The target is a bacterial maleylpyruvate isomerase.

Target sequence: MTGQDDSGRAALRARQGAGARYDAEAAPHADLLLARRGTAYFARKLNELDDRELDAPSLQEGWTRRRLVARVSLQARGLAIALKALREPLILEEAEWRPDLALAATLPARALRHLFVHSAKHLDVEWRDLPGEGWDGPRIRLDGAEVAPRQTPRLRAIAVWHASVDLGNGGRWRDVPEECRI

Starting minibinder sequence: SIILVIEADVYIIDAEGETEVTVEFEVEVEDLEDGGSAEVTTTVEHDGEEVDLTFTVSFDEDDNVVVDLDPDLDENIYGLQLAGAKVVEVVEN

Backbone model:
């Protein structure tokens, strides 16, 4: 008997493949959707701004648009690192990482836009990689407060939806989901 | 050669919510053997814009087909989530 028969028959039996990147069943699906919708809304509003327009004031008193982008980006990175720590050891760079808003806000526009995209993707991956029991795991520390892992999607959603309006280039409070109008 | 026809259901996520789309694509079993993988990009239209969907297909330790969707936020400014995937046809050449 040949190994070709086994290989061919296995492939022909076509297995129910489930991508490894599904959210866990226990994940807070409604809040994750709010966060992902808000991230997409913010990303579009950011993409509509030219690089020079990032230096203009936002609707948040005393903040440039650049500073808003930096803040939402650093939140995502901080959340991603904290969530990863629940399931595996951090590498040295992650363990030593600290948010530095003033520094991040001085990045060239291209680097700042990359920081947003990369940090948002990083957070999304860490949410997808969090197993069901991890969503009910120990509280994580974010900006001097302790939060439950299952609270992190709603915290992100509120931040990105509010920032989308505060960018001041057409985001509207009425577009913000009622759950995030606080 | 043996070709797998894969059907994948994807959520495209924008500010208003999620939209489910279904795509089909092919991978060769030869590319998946010996710990290999195949990357396939397909394109759908969403709200008048092209959205690229990039899948990586492999076998797990039990020879189950695994489909992974790149959740990349790119210039199309969408969230992407895999809703399901399955092999719907096996073709022999």
């Amino acid at each position: 008997m040949t190994g070709q028969d086994d290989s061919g028959r296995a492939a022909l039996r076509a297995r129910q493949g489930a991508g490894a990147r599904y959210d866990a069943e226990a994940a807070p699906h409604a809040d994750l959707l709010l966060a992902r919708r808000g991230t997409a809304y913010f990303a579009r509003k950011l993409n509509e701004l030219d690089d020079r327009e990032l230096d203009a004031p936002s609707l948040q008193e005393g903040w440039t648009r650049r500073r808003l982008v930096a803040r939402v980006s650093l939140q995502a990175r901080g959340l991603a690192i904290a969530l990863k720590a629940l399931r595996e050891p951090l590498i040295l760079e992650e363990a030593e990482w600290r948010p530095d808003l003033a520094l991040a806000a001085t990045l060239p526009a291209r680097a700042l836009r990359h920081l947003f995209v990369h940090s948002a993707k990083h957070l999304d991956v860490e949410w997808r990689d969090l197993p069901g029991e991890g969503w009910d795991g120990p509280r994580i520390r974010l900006d001097g407060a302790e939060v439950a892992p299952r609270q992190t999607p709603r915290l992100r959603a509120i931040a990105v939806w509010h920032a989308s309006v505060d960018l001041g280039n057409g985001g509207r409070w009425r577009d913000v989901p009622e759950e995030c109008r606080i | 050669s043996i070709i797998l026809v894969i059907e994948a259901d994807v959520y495209i996520i924008d500010a208003e919510g999620e939209t489910e789309v279904t795509v089909e694509f092919e991978v060769e079993v030869e590319d998946l053997e010996d710990g290999g993988s195949a990357e396939v990009t397909t394109t759908v239209e969403h709200d008048g814009e092209e959205v690229d969907l990039t899948f990586t297909v492999s076998f797990d330790e039990d020879d189950n087909v695994v489909v992974d969707l790149d959740p990349d936020l790119d210039e199309n400014i969408y969230g992407l989530q895999l809703a399901g995937a399955k092999v719907v046809e096996v073709v022999e050449n």

All structures and binding outcomes described here are computational predictions, and none comes from an assay.

The first candidate, V87H, replaces a strand valine of the binder that rests against the target's A14. It would seem from the prediction that affinity stays about where it was, so the starting design remains the parent sequence. The histidine only grazes target A14 and A18, while a shift in pose brings binder N76 against target V117.

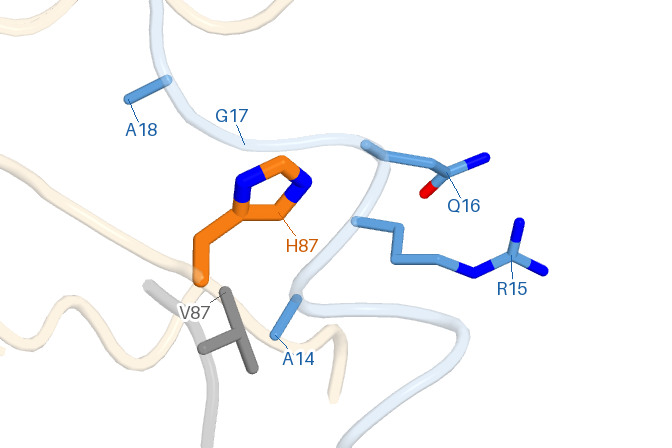
Binder edit V87H beside target residues A14 to A18, with the old side chain gray, the new one orange and the target's residues blue. Throughout, dashed lines are the polar contacts of just the one model drawn; only those that persist from model to model count as bonds in the text.

I13T alters a strand isoleucine lying against target L33, R36 and R37. The variant shows much poorer predicted binding and is dropped. Threonine keeps both arginines but loses L33, and the binder shifts, breaking its D68 salt bridge to target R21 and its Q81 hydrogen bond to target D124. A larger nonpolar side chain probably anchors the pose here.

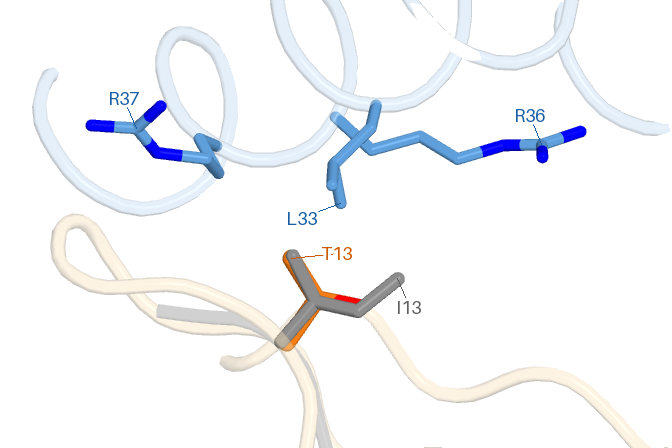
I13T with target L33, R36 and R37.

E16D shortens a loop glutamate that brushes target R37. With this edit, the binder is expected to track the parent sequence closely, and the parent stays. Aspartate keeps both the charge and the marginal contact, suggesting that reach matters little here.

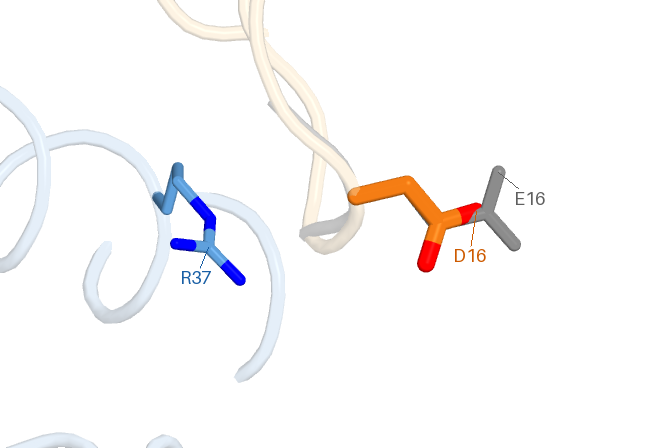
E16D with target R37.

L80A trims a strand leucine that only skims target R128. Against the parent sequence, the variant loses on predicted affinity and is set aside. Alanine makes no lasting contact, and in the shifted pose binder D68 and Q81 no longer pack against target R21 and R36, respectively. The longer side chain may help hold the strand in position.

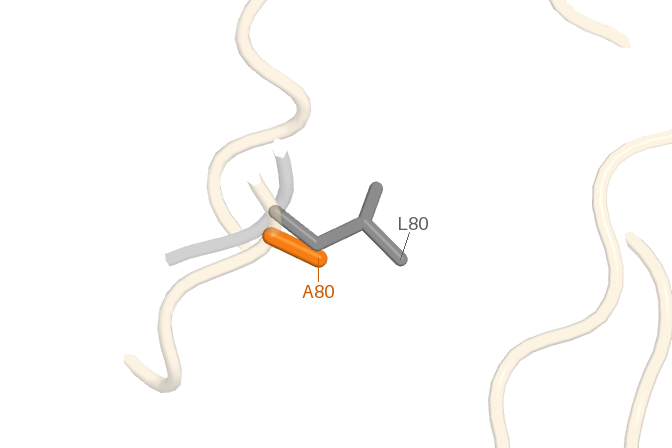
L80A, with no target residue near enough to be drawn.

Y78I replaces a loop tyrosine in faint contact with target R44. Modelled binding drops, and the edit is discarded. Isoleucine has no stable contact with the target, and the pose moves. So faint a lost contact hardly explains the result, but the aromatic ring may support the binder's loop.

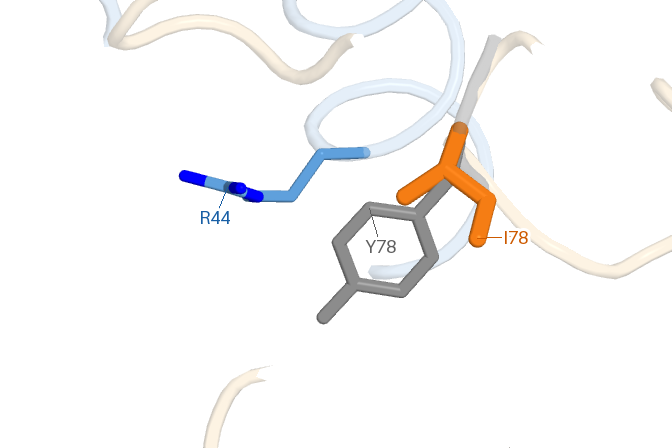
Y78I with target R44.

L80Q again changes the leucine at the edge of target R128. The prediction puts this binder roughly on par with the parent sequence, which is retained. Glutamine, like alanine, holds no contact with the target, so side-chain size may matter more here than hydrophobicity.

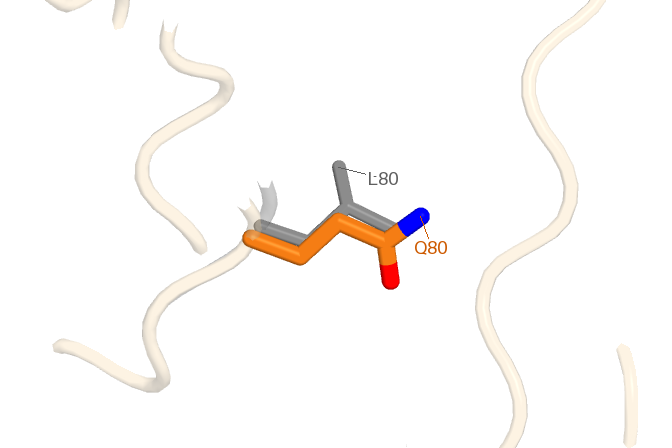
L80Q, with no target residue within drawing range.

I77D/L82P changes a loop isoleucine touching target A43 and R44 and a strand leucine touching target Y22. The pair appears to leave predicted affinity higher, and this candidate becomes the parent sequence. Aspartate keeps the old contacts and adds a salt bridge to R44 and a hydrogen bond to target N47, while proline lies against both Y22 and target R128. An acid plausibly suits this basic, polar patch, but neither edit can be credited alone.

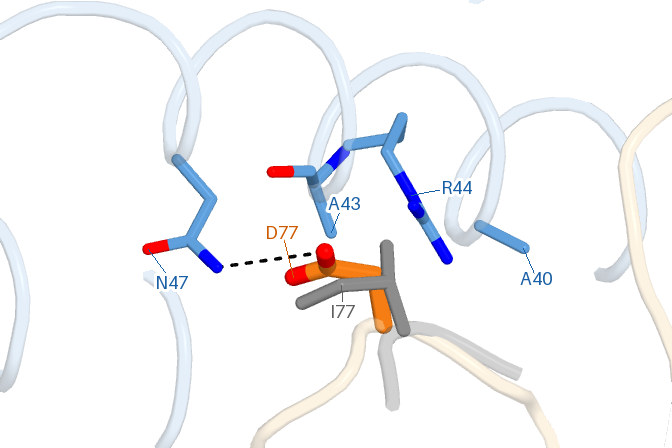
I77D with target A40, A43, R44 and N47.

N64D puts a charge on a strand asparagine resting against target R15. The variant shows essentially unchanged predicted binding and is not adopted. Aspartate does form a salt bridge with R15, but the cost of shedding water from both charges may offset it.

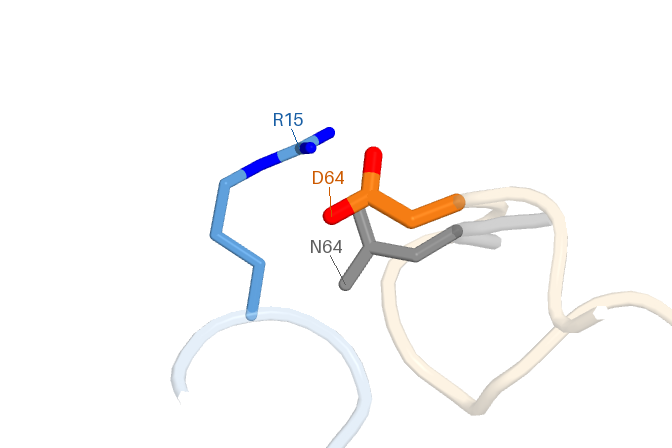
N64D with target R15, the old binder laid onto the new pose.

Y78F/V90L edits the tyrosine near target R44 and a strand valine that contacts target R9 and L12, with a backbone hydrogen bond to R9. With both included, the binder should, by prediction, stay close to the parent sequence, which stands. Phenylalanine still brushes R44, consistent with the ring mattering more than the hydroxyl. Leucine loses the valine's contacts, which may therefore be dispensable, although the edits are not separated.

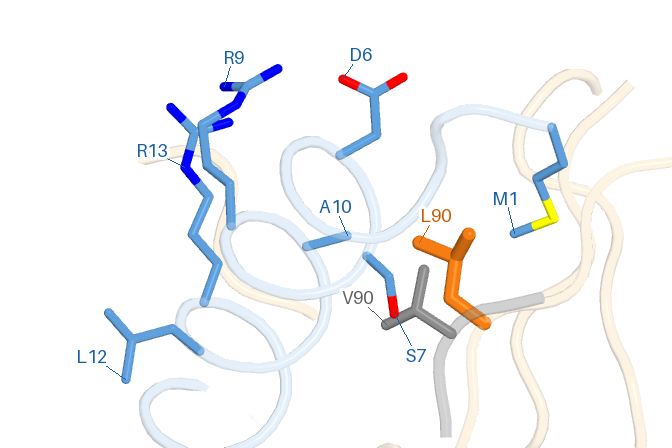
V90L with nearby target residues, including R9, A10, L12 and R13.

E18D shortens a strand glutamate that lies on target L33. Against the parent sequence, the variant roughly ties on computed affinity and is not kept. Aspartate still reaches L33, so the extra methylene seems unnecessary.

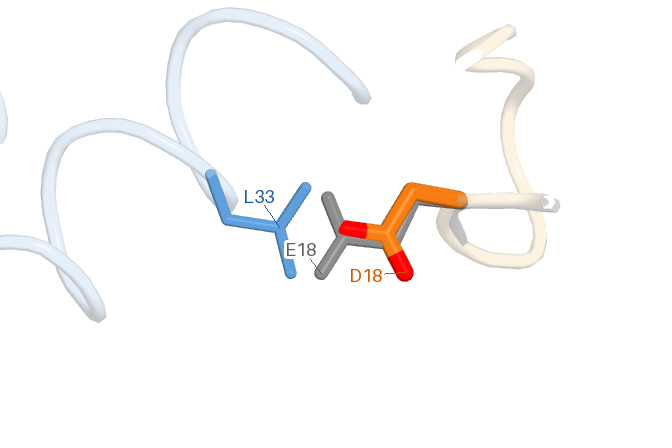
E18D with target L33.

A15F/L69E alters a loop alanine, which touches target Y41 and hydrogen-bonds through its backbone to target R37, and a strand leucine that grazes target R128. Predicted binding drops sharply, and the pair is rejected. Phenylalanine keeps the alanine's contacts and extends to target R44, W161 and D175, while glutamate just reaches target K121. The pose shifts, and binder E49 loses its salt bridge to R44. The bulky ring, the new charge or both could be responsible.

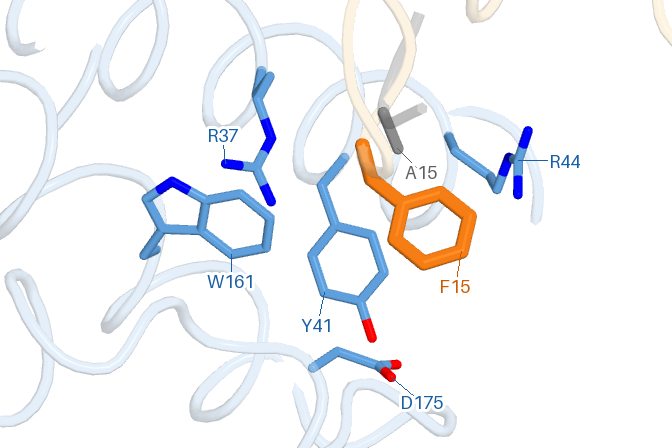
A15F with target R37, Y41, R44, W161 and D175.

D72F replaces a loop aspartate that makes only glancing contact with target K121. This binder is predicted to be tighter and takes over as the parent sequence. The ring settles against target T39, A120, K121 and D124, and binder L73 meets target V117. Covering this helical surface, and perhaps removing an acid near D124, seems to outweigh the loss of the salt bridge between binder D77 and target R44.

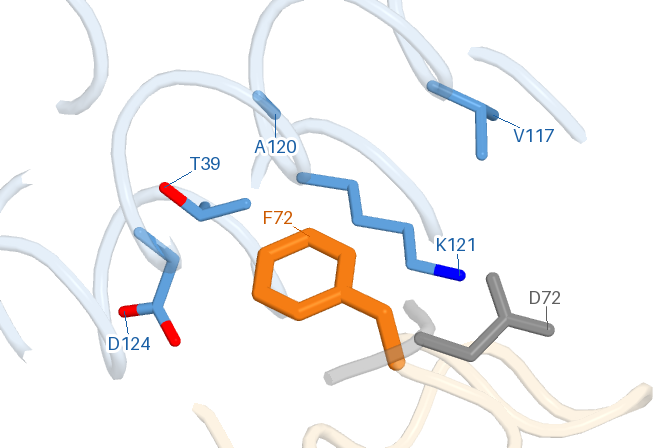
D72F with target T39, V117, A120, K121 and D124.

Q81M changes a strand glutamine that rests on target R36 and hydrogen-bonds to target D124. The edit would seem to leave modelled affinity lower, and it goes no further. Methionine touches R36 and target R128 but cannot replace the hydrogen bond, and binder F72 and L73 lose target A120 and V117, respectively. A polar amide probably fits better among these charged residues.

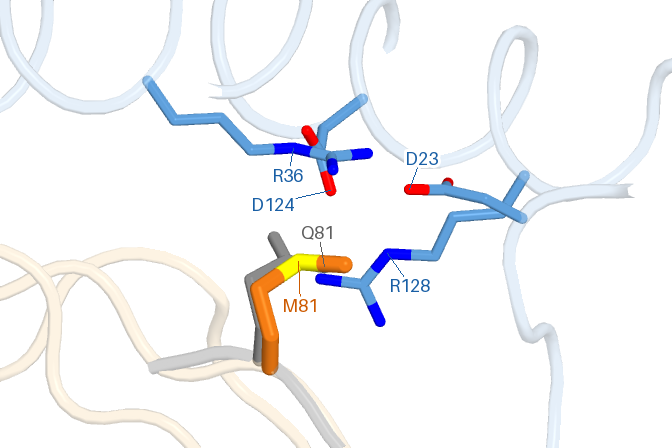
Q81M with target D23, R36, D124 and R128.

G79L adds a side chain to a strand glycine that hardly reaches target A40. The variant shows better predicted binding and becomes the parent sequence. Leucine packs against target R36 and T39, probably filling space that glycine left empty. Binder F72 gives up T39, and the salt bridge to target R44 passes from binder E49 to D77.

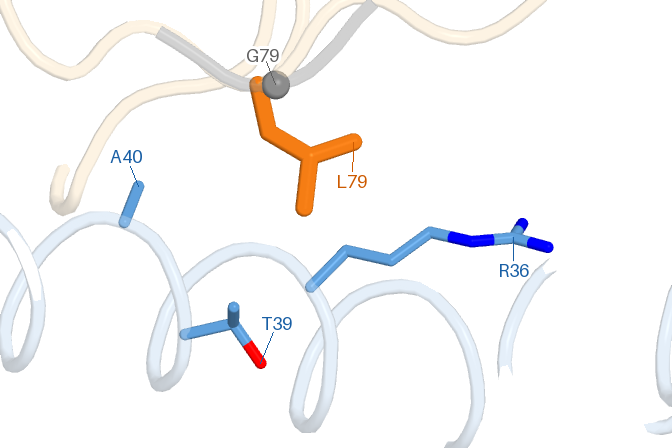
G79L with target R36, T39 and A40.

F59A removes a strand phenylalanine that has no persistent target contact in the parent sequence. With this edit, computed binding follows the parent closely, and the parent is kept. Alanine makes no lasting contact either, so the ring appears to contribute little to the interface.

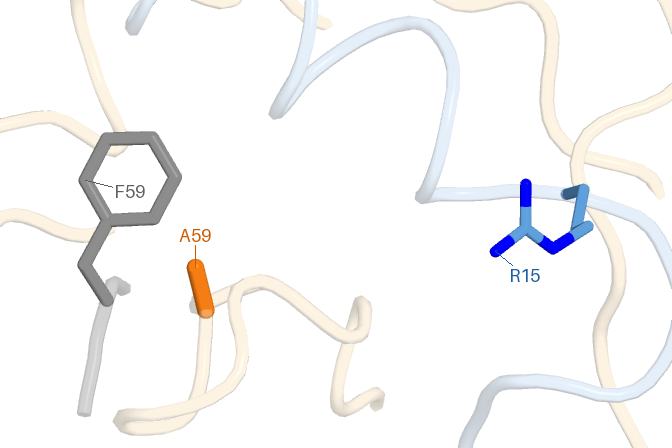
F59A with target R15.

L79Y/A85V enlarges the leucine on target R36 and T39 and a strand alanine whose backbone hydrogen-bonds to target Y22. Against the parent sequence, the variant loses on predicted affinity and is dropped. Tyrosine keeps the leucine's contacts and hydrogen-bonds to target D124, which binder F72 no longer touches. Valine meets target A20 but lacks the bond to Y22. Crowding near D124 or that missing bond could explain the decline.

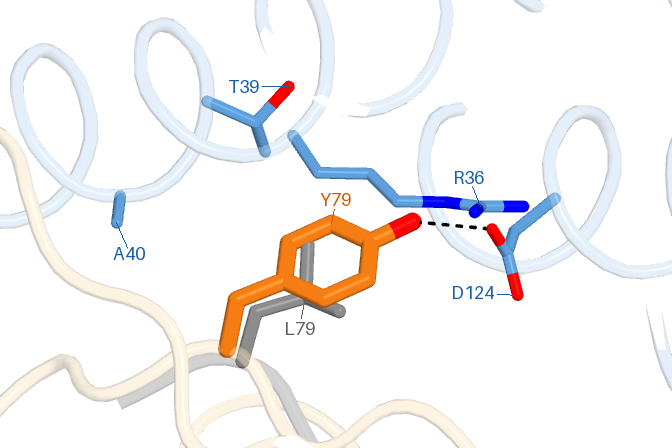
L79Y with target R36, T39, A40 and D124.

V87I lengthens the strand valine that now sits against target Q16. Expected binding stays about level, leaving the parent sequence unchanged. Isoleucine keeps Q16 and adds a backbone hydrogen bond with target G17. Taken with V87H, this suggests a tolerant position.

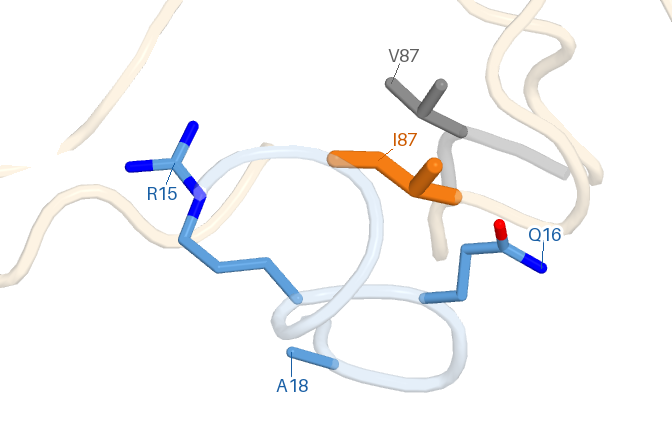
V87I with target R15, Q16 and A18.

F72Q/D77G replaces the phenylalanine on target A120, K121 and D124 and the aspartate bonded to target R44 and N47. This binder is predicted to be looser than the parent sequence and is not adopted. Glutamine holds no contact, glycine only skims the aspartate's former site, and the pose shifts. Both losses plausibly contribute, though their shares are unknown.

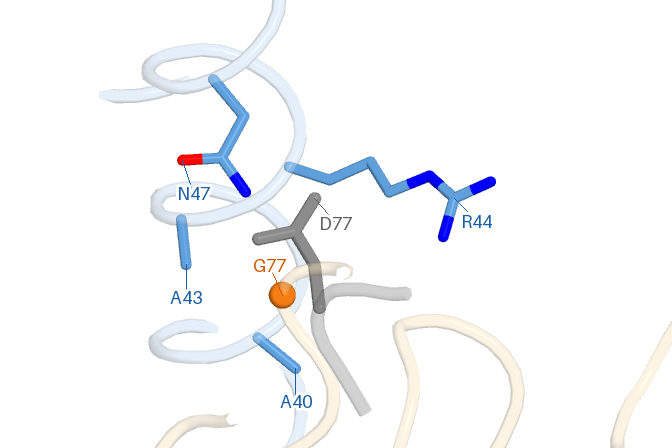
D77G with target A40, A43, R44 and N47.

The best design overall carries D72F/I77D/G79L/L82P. It is predicted to bind far better than the starting design, and its interface is modelled with confidence.

Final sequence: SIILVIEADVYIIDAEGETEVTVEFEVEVEDLEDGGSAEVTTTVEHDGEEVDLTFTVSFDEDDNVVVDLDPFLDENDYLLQPAGAKVVEVVEN

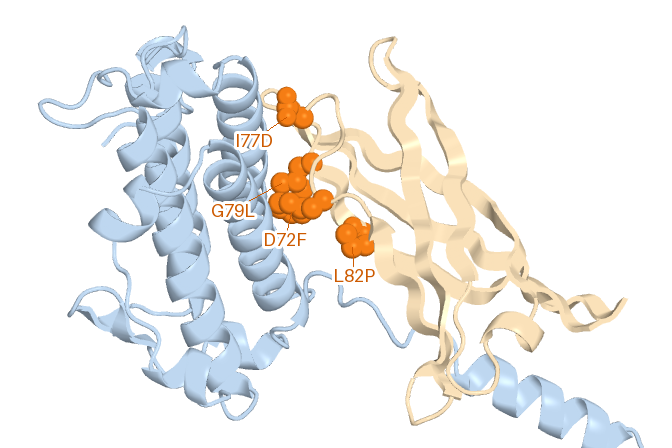
The whole final complex, with the target pale blue, the binder pale orange and the side chains that differ from the start as orange spheres.

The predictions favor a binder that covers the target's helices with nonpolar side chains and pairs with the polar groups around them. Binder position 13 is best served by isoleucine against target L33, R36 and R37, position 72 by an aromatic ring against target A120, K121 and D124, and position 79 by leucine against target R36 and T39. Position 81 favors glutamine, hydrogen-bonded to target R36 and D124. Aspartate at 77, facing target R44 and N47, and proline at 82, on target Y22 and R128, are favored as a pair. Despite scant contact, position 78 seems to prefer an aromatic ring and position 80 a side chain longer than alanine's.

The predictions argue against a small polar residue at binder position 13, methionine at 81, and removing the ring at 72 together with the acid at 77. A15F/L69E and L79Y/A85V are also best avoided as combinations. Binder positions 16, 18, 59, 64 and 87 tolerate the edits tried without predicted gain, even where these add a salt bridge or hydrogen bond.